The target was a bacterial cupin domain-containing protein: MVIKELLEKLETSPIPVAGALHAGENFRVLVLAFKKGMILKEHKAHTPGKLTVVNGRVVYTEGEKKIPLSVYEHTDIPLGIPHTVEALEDSVCFLTQG

The starting antibody Fv, with its heavy chain (HC) and light chain (LC) each numbered sequentially, was: VH: QVQLVQSGAEVKKPGASVKVSCKAFGYISIADDAHWVRQAPGQGLEWVGWIQMFLSVTRYAQKFQGRVTMTRDTSISTAYMELSRLRSDDTAVYYCARFGFVGRKLRSSWGQGTMVTVSS VL: DIQMTQSPSSVSASVGDRVTIACQASQYIDDKLNWYQQRPGKAPQLLIYKASKLASGVPSRFSGSGSGTDFTLTINSLQPEDFATYYCQQRKEFPLTFGGGTKLEIK

The predicted pose of the binder on its target:
Amino acid sequence: MVIKELLEKLETSPIPVAGALHAGENFRVLVLAFKKGMILKEHKAHTPGKLTVVNGRVVYTEGEKKIPLSVYEHTDIPLGIPHTVEALEDSVCFLTQG
Amino acid sequence: QVQLVQSGAEVKKPGASVKVSCKAFGYISIADDAHWVRQAPGQGLEWVGWIQMFLSVTRYAQKFQGRVTMTRDTSISTAYMELSRLRSDDTAVYYCARFGFVGRKLRSSWGQGTMVTVSS
Amino acid sequence: DIQMTQSPSSVSASVGDRVTIACQASQYIDDKLNWYQQRPGKAPQLLIYKASKLASGVPSRFSGSGSGTDFTLTINSLQPEDFATYYCQQRKEFPLTFGGGTKLEIK
């Protein structure tokens, strides 16, 4: 069970954890799991995607743009643009790519 | 059960670079990340860094910042560590490691180690 | 960086003995502590995680205890295959630092 395994890994991780929920030839769905206060440090996406909050609350930051996301809200992640994600609560997100 | 196979031993001169590969075989955990750990001859273990394989997010120990780069190729289930501006005190066995659950218990999988020797 | 101090640096014991190994963190790490065994010439292997949980396939003669800053690995009734070097590692925050190791030798 992907999400349950990630939540177990999160208990032994100092940073957010990620894993593949489902993937096909031209797409991928990742699960990201956070404890409150964790930050997915600034990085660039290698594929355009959409970040969706399934549980909890995060802030997506891209340059000067800060987008708070609560449950069931989402934002697009453009290719090659530096961004961070900070969890304001224990959170689970899906990252769809493709 | 995951098996990690690393690239072979390397002999380098000071100032050169080395790139070590770590390929995974068998069942791969859906939570895909890798740690790199080194051990100088007769010495203890030293954490070098970590990479999240899907996001290519990395973290390095401060002493390696600016000299180490960790990358991956998920299509062949392979993680890489490149260390540049090599010095004699970089001589060590370099291990890759991955952690996953078997049932409800954690298990580690380690590569066989790659000896990197830096000498003039 | 969190510094991990192991003691003793080496210990001699006989098959059947009970051995304890200590590990101290320079700051609070809750239960975020792993123990590893490394046999000569081999890669390390996980023994204990979260201070006290046995890794998959690890015999019950191994146990871990502690929280906060002070941790103990205990090996009951030593077997010939237990003669190895043991390392603790904190996993509270990066860098994930190791202790200096404890070499367990046959007496």

All structures and outcomes described here were predicted computationally, and none was tested by experiment.

## Mutant 1: HC L55D

HC Leu55, in CDR-H2, rested against target Leu40. The predicted consequence of L55D for complex formation was a loss, so the starting design was kept. The mutant could not be placed reliably on the target, but a carboxylate would plausibly be a poor partner for a leucine side chain.

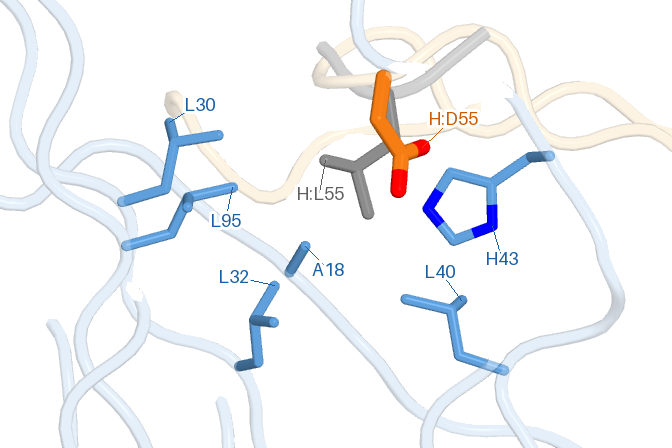
HC L55D overlaid on the earlier design's pose near target Leu30, Leu32 and Leu40, with the old side chain gray, the new one orange and target residues blue. Each close-up shows one of several predicted models, with close polar atoms joined by dashes; the description keeps to bonds found in a majority of the models.

## Mutant 2: HC F54Y/L55R

Next to HC Leu55, HC Phe54 lay against target Gly19, Ala20, Arg28 and Leu30. Carrying F54Y/L55R, the binder was predicted to bind less well than the starting design, which stayed in place. Its binding geometry was uncertain. Adding polarity against a largely nonpolar patch may have hurt, though neither substitution could be blamed individually.

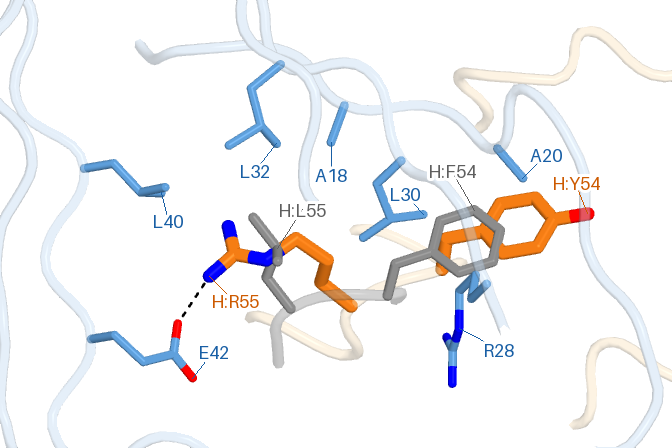
HC F54Y/L55R with target Ala20, Arg28, Leu30 and Leu40.

## Mutant 3: LC F94L

LC Phe94, in CDR-L3, contacted target Pro14 and Ile15. When F94L was tried, modelled binding rose sharply, and this mutant became the best design so far.

Leucine kept both partners, and new packing appeared elsewhere: HC Leu55 with target Leu30, HC Arg59 with target Ile15, and HC Phe101 with target Glu5. The smaller hydrophobic side chain probably fitted this target loop better, letting the heavy chain settle closer.

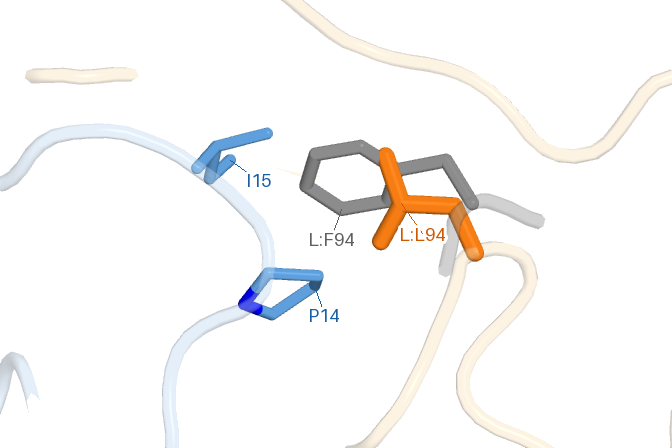
LC F94L with target Pro14 and Ile15.

## Mutant 4: HC A31S

HC Ala31, in CDR-H1, only grazed target Leu6, Lys9, Ala18 and Gly19. Predicted binding after A31S remained comparable, and the substitution was not kept. Serine hydrogen-bonded to target Lys9 through both backbone and side chain, while LC Lys32 lost its contact with target Thr12. The new bonds may have done little more than replace bonds to water.

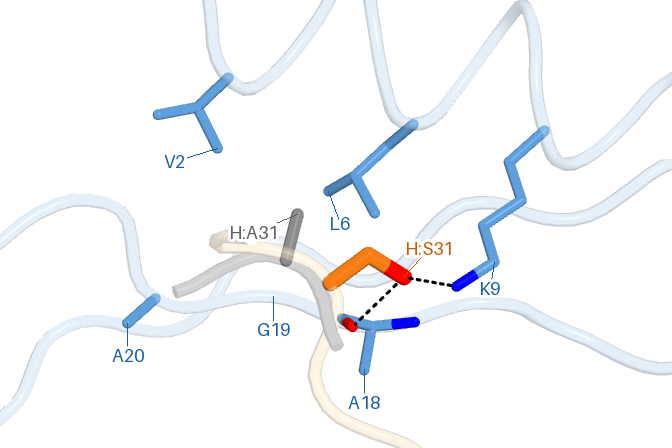
HC A31S with target Leu6, Lys9, Ala18 and Gly19.

## Mutant 5: LC R91L

LC Arg91, in CDR-L3, leaned on target Thr12 and hydrogen-bonded to its backbone. Swapped into the best design so far, R91L severely impaired predicted binding and was dropped. Leucine made only glancing contact with target Thr12, Ser13 and Pro14. It seemingly gave up the hydrogen bond without supplying close packing in return.

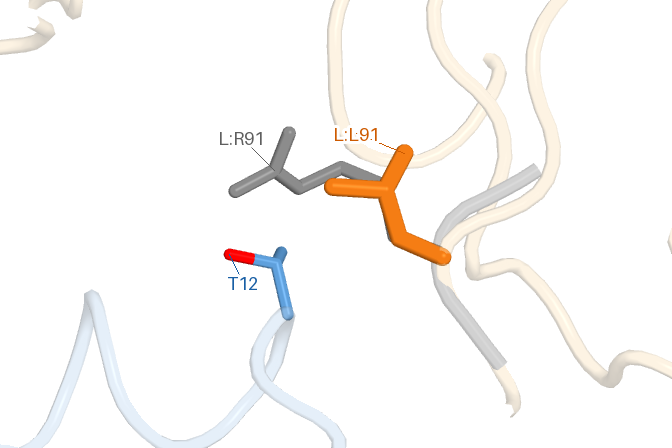
LC R91L with target Thr12.

## Mutant 6: HC Q52L/G103Y

HC Gln52, in CDR-H2, touched target Ala18 and hydrogen-bonded to its backbone, while HC Gly103, in CDR-H3, brushed target Glu5. Computed binding by the Q52L/G103Y mutant resembled that of the best design so far, which was retained.

HC Leu52 scarcely reached target Pro16 and Leu40, and HC Tyr103 found no lasting partner. HC Trp50 gained contact with target Pro14, but LC Lys32 lost its packing with target Glu11 and Thr12. Either both positions mattered little or opposing effects cancelled.

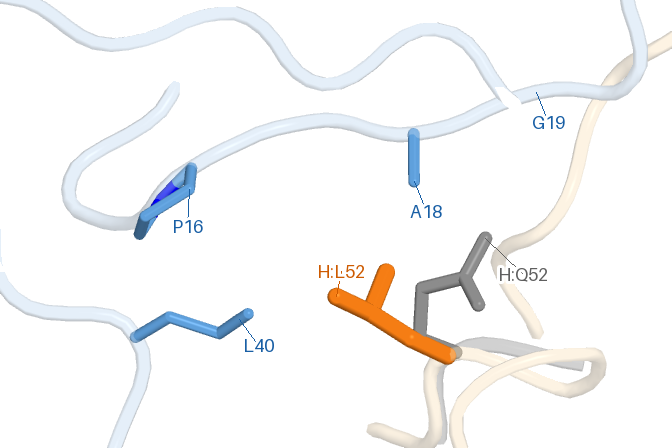
HC Q52L with target Pro16, Ala18 and Leu40.

## Mutant 7: HC I30W/W50V

HC Ile30, in CDR-H1, touched target Val2 and shared a backbone hydrogen bond with target Ala20. HC Trp50, in CDR-H2, sat against target Ile15. For I30W/W50V, the predicted result was a gain in binding, and both substitutions were carried forward.

HC Trp30 lay along Glu5, Leu6 and Lys9 of the target helix and hydrogen-bonded to that glutamate, whereas HC Val50 hardly reached target Ile15. HC Thr58 and Arg59 gained hydrogen bonds to target Lys41 and Ile39, respectively, and HC Asp32 replaced HC Gln52 against target Ala18. The benefit could have come from the helix contacts, from CDR-H2 resettling around a smaller residue, or from both.

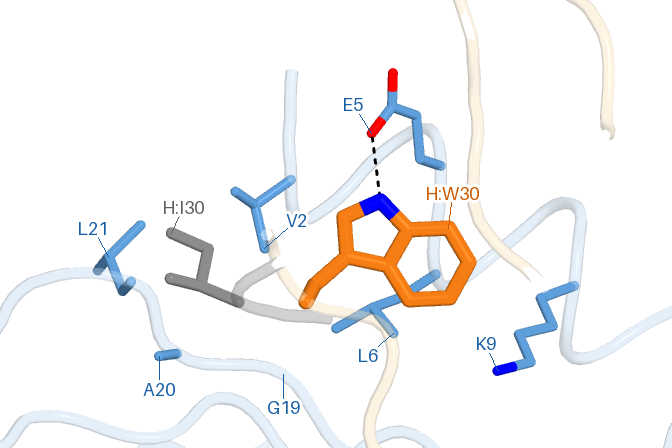
HC I30W with target Val2, Glu5, Leu6, Lys9 and Ala20.

## Mutant 8: HC F101N/LC R91Y

HC Phe101, in CDR-H3, rested on target Glu5 and Glu8, and LC Arg91 bonded to the backbone of target Thr12. With HC F101N/LC R91Y, the binder was greatly impaired in predicted binding relative to the best design so far, and the pair was discarded.

HC Asn101 kept only target Glu8, and LC Tyr91 touched target Thr12 without the hydrogen bond. The CDR-H2 bonds to target Ile39 and Lys41 also vanished. A lost ring on the helix and an ill-fitting ring at LC 91 were both plausible causes.

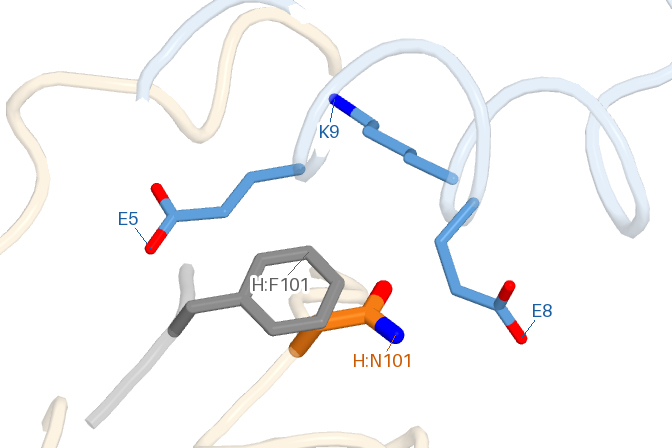
HC F101N with target Glu5, Glu8 and Lys9.

## Mutant 9: LC R91V

LC Arg91, still bonded to the backbone of target Thr12, was next replaced by valine. Modelled binding held steady, and arginine was retained. Valine sat against target Thr12, and LC Lys32 gained a salt bridge to target Glu11. The arginine's hydrogen bond thus appeared replaceable when other contacts compensated, though the earlier leucine had been tried in a different background.

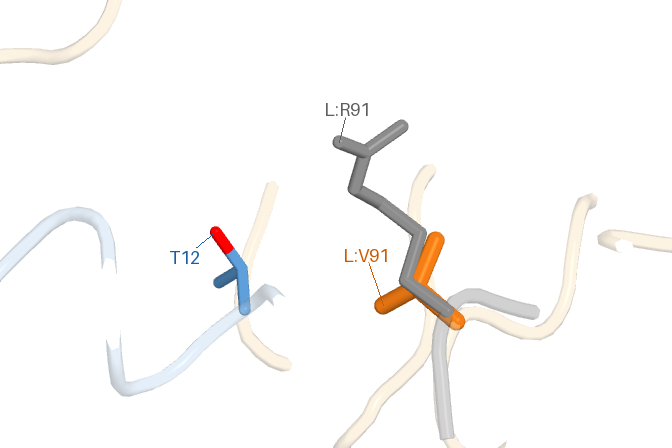
LC R91V with target Thr12.

## Mutant 10: HC W30S

HC Trp30 covered target Glu5, Leu6 and Lys9 and hydrogen-bonded to the glutamate. Predicted binding after W30S improved, making this the best design so far.

Serine preserved the bond and packing with target Glu5 and bonded through its backbone to target Lys9, while HC Ser29 paired backbones with target Ala20. Some contacts were lost, including the salt bridge from HC Asp33 to target Lys9. Bulk was apparently unnecessary here, and a small polar residue may have let the loop's backbone approach more favorably.

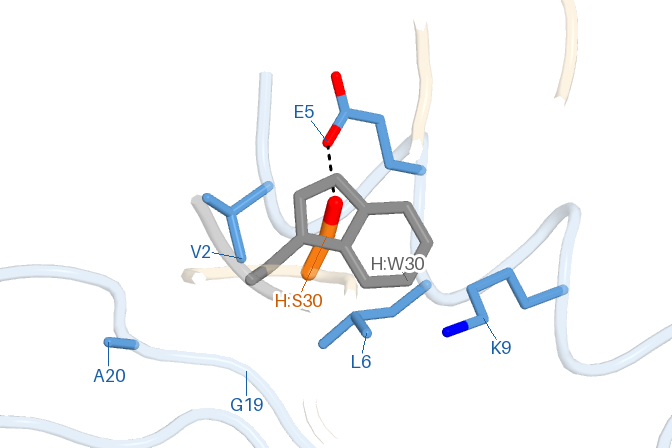
HC W30S with target Glu5, Leu6, Lys9 and Ala20.

## Mutant 11: HC V57D/R104H

HC Val57, in CDR-H2, contacted target His43, and HC Arg104, in CDR-H3, skimmed target Glu8. Computed binding by the V57D/R104H mutant trailed far behind that of the best design so far, and neither substitution was kept.

HC Asp57 lay against target Leu40 and Lys41, HC His104 stayed marginal, and the CDR-H1 contacts rearranged. The cost of placing a carboxylate beside target Leu40 was a likely contributor, as with HC L55D, but the two substitutions were not tested separately.

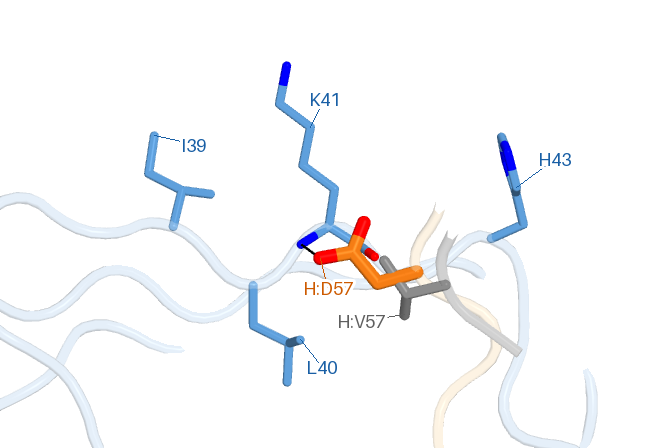
HC V57D with target Leu40, Lys41 and His43.

## Mutant 12: HC R59W

HC Arg59, in CDR-H2, touched target Ile15 and the similarly charged Lys41, and hydrogen-bonded to the backbone of target Ile39. The modelled effect of R59W was a loss of binding, so arginine stayed.

Tryptophan removed the charge repulsion and spread over target Ile15, Pro16, Leu40 and Lys41. However, the bond to target Ile39 disappeared, as did backbone bonds made by HC Ser29, Ser30 and Thr58. These directional interactions seemed to be worth more than the added nonpolar surface.

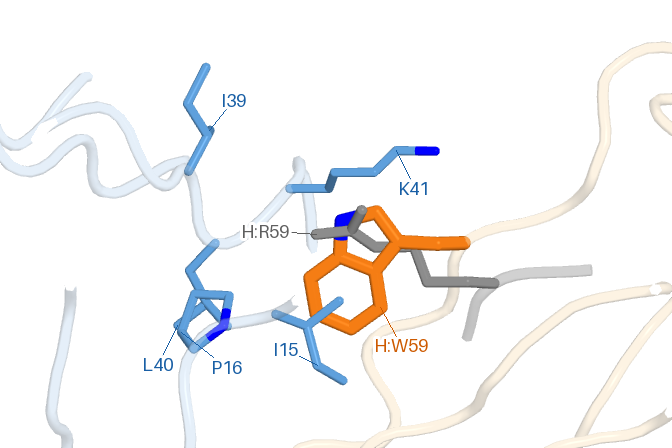
HC R59W with target Ile15, Pro16, Ile39, Leu40 and Lys41.

## Mutant 13: HC F101W

HC Phe101 lay across target Glu5, Glu8 and Lys9, whose side chains offer nonpolar methylene groups beneath their charged tips. Carrying F101W, the binder was predicted to be much weaker than the best design so far and was set aside.

Tryptophan kept the glutamates but lost target Lys9, which also lost its bonds to the backbones of HC Ser30 and Phe99, despite regaining the HC Asp33 salt bridge. The larger ring may have nudged the helix out of position.

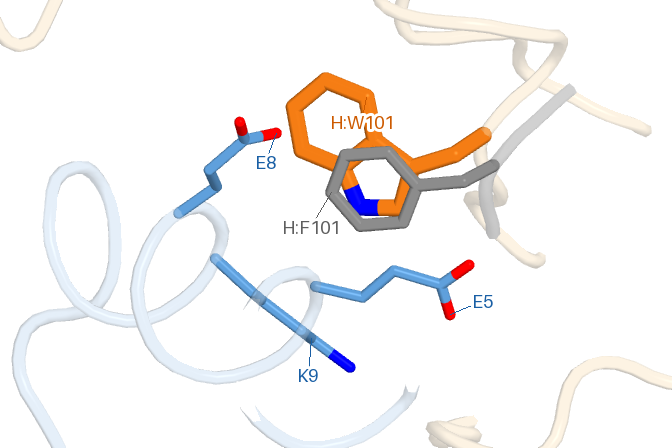
HC F101W with target Glu5, Glu8 and Lys9.

## Mutant 14: LC L94V

LC Leu94 nestled against target Pro14 and Ile15. Introduced into the best design so far, L94V strongly impaired computed binding, and leucine was kept. Valine lost target Pro14 and only brushed target Ile15, and CDR-H1 lost backbone bonds to target Lys9 and Ala20. The site appeared sensitive to size and shape, with valine too short and phenylalanine too bulky.

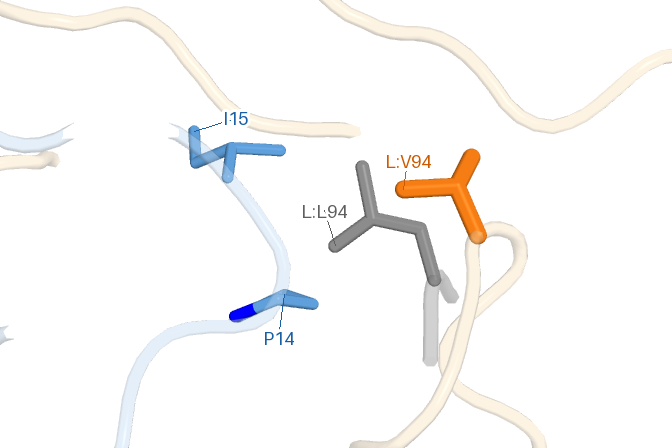
LC L94V with target Pro14 and Ile15.

## Mutant 15: HC F54D

HC Phe54 covered target Ala18, Gly19, Ala20 and Leu30. When F54D was tried, modelled binding dropped steeply, and the substitution was rejected. Aspartate formed a salt bridge and a backbone hydrogen bond with target Arg28 and still touched target Leu30, but it no longer covered the other three residues. The charge pair probably could not repay the loss of a ring on this nonpolar strand surface.

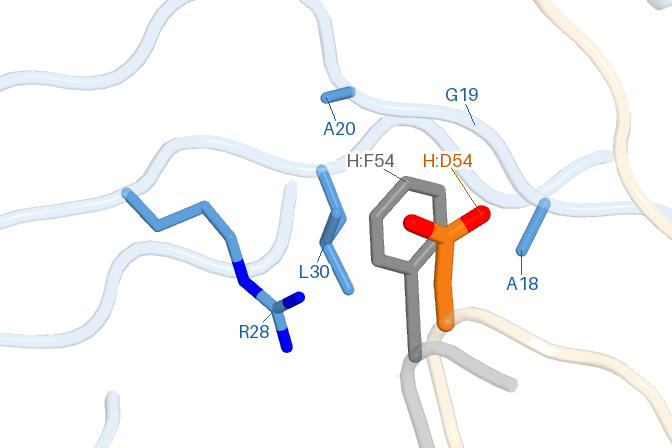
HC F54D with target Ala18, Gly19, Ala20, Arg28 and Leu30.

## The best design overall

Mutant 10 ranked highest, with predicted binding far better than that of the starting design, from which it differed by HC I30S/W50V and LC F94L.

Its sequence was: VH: QVQLVQSGAEVKKPGASVKVSCKAFGYISSADDAHWVRQAPGQGLEWVGVIQMFLSVTRYAQKFQGRVTMTRDTSISTAYMELSRLRSDDTAVYYCARFGFVGRKLRSSWGQGTMVTVSS VL: DIQMTQSPSSVSASVGDRVTIACQASQYIDDKLNWYQQRPGKAPQLLIYKASKLASGVPSRFSGSGSGTDFTLTINSLQPEDFATYYCQQRKELPLTFGGGTKLEIK

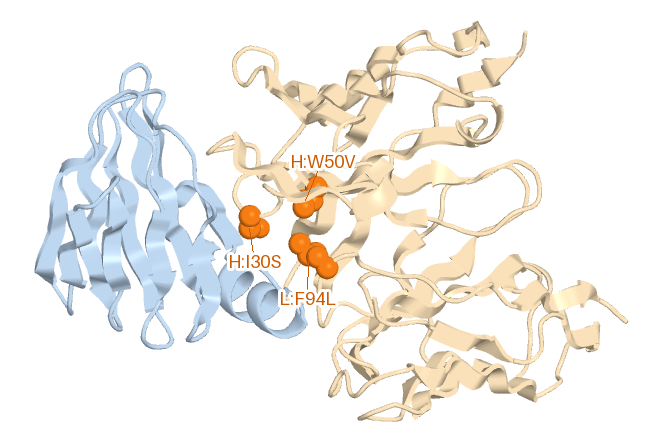
The final complex, with the target pale blue, the binder pale orange and side chains that differ from the start as orange spheres.

## What the target wanted from a binder

On the target's strands and the adjoining His43, the predictions favored a hydrophobic CDR-H2, with phenylalanine at HC 54 and aliphatic residues at HC 55 and 57. Arginine at HC 59 added a bond to the target backbone. Along the target helix, they favored a small hydrogen-bonding residue at HC 30 and phenylalanine at HC 101, while LC Lys50 and Lys53, never varied, supplied salt bridges to its glutamates. Target Pro14 and Ile15 were best matched by leucine at LC 94, and target Thr12 by arginine or valine at LC 91. Valine at HC 50 was accommodated, but its own contribution was not isolated.

The predictions argued against charged residues at HC 54 and 55, and probably 57, against tryptophan at HC 59 or 101, and against side chains that lost close contact at LC 91 or 94. Overall, they favored a snug fit that preserved backbone hydrogen bonds over extra bulk or an isolated new salt bridge.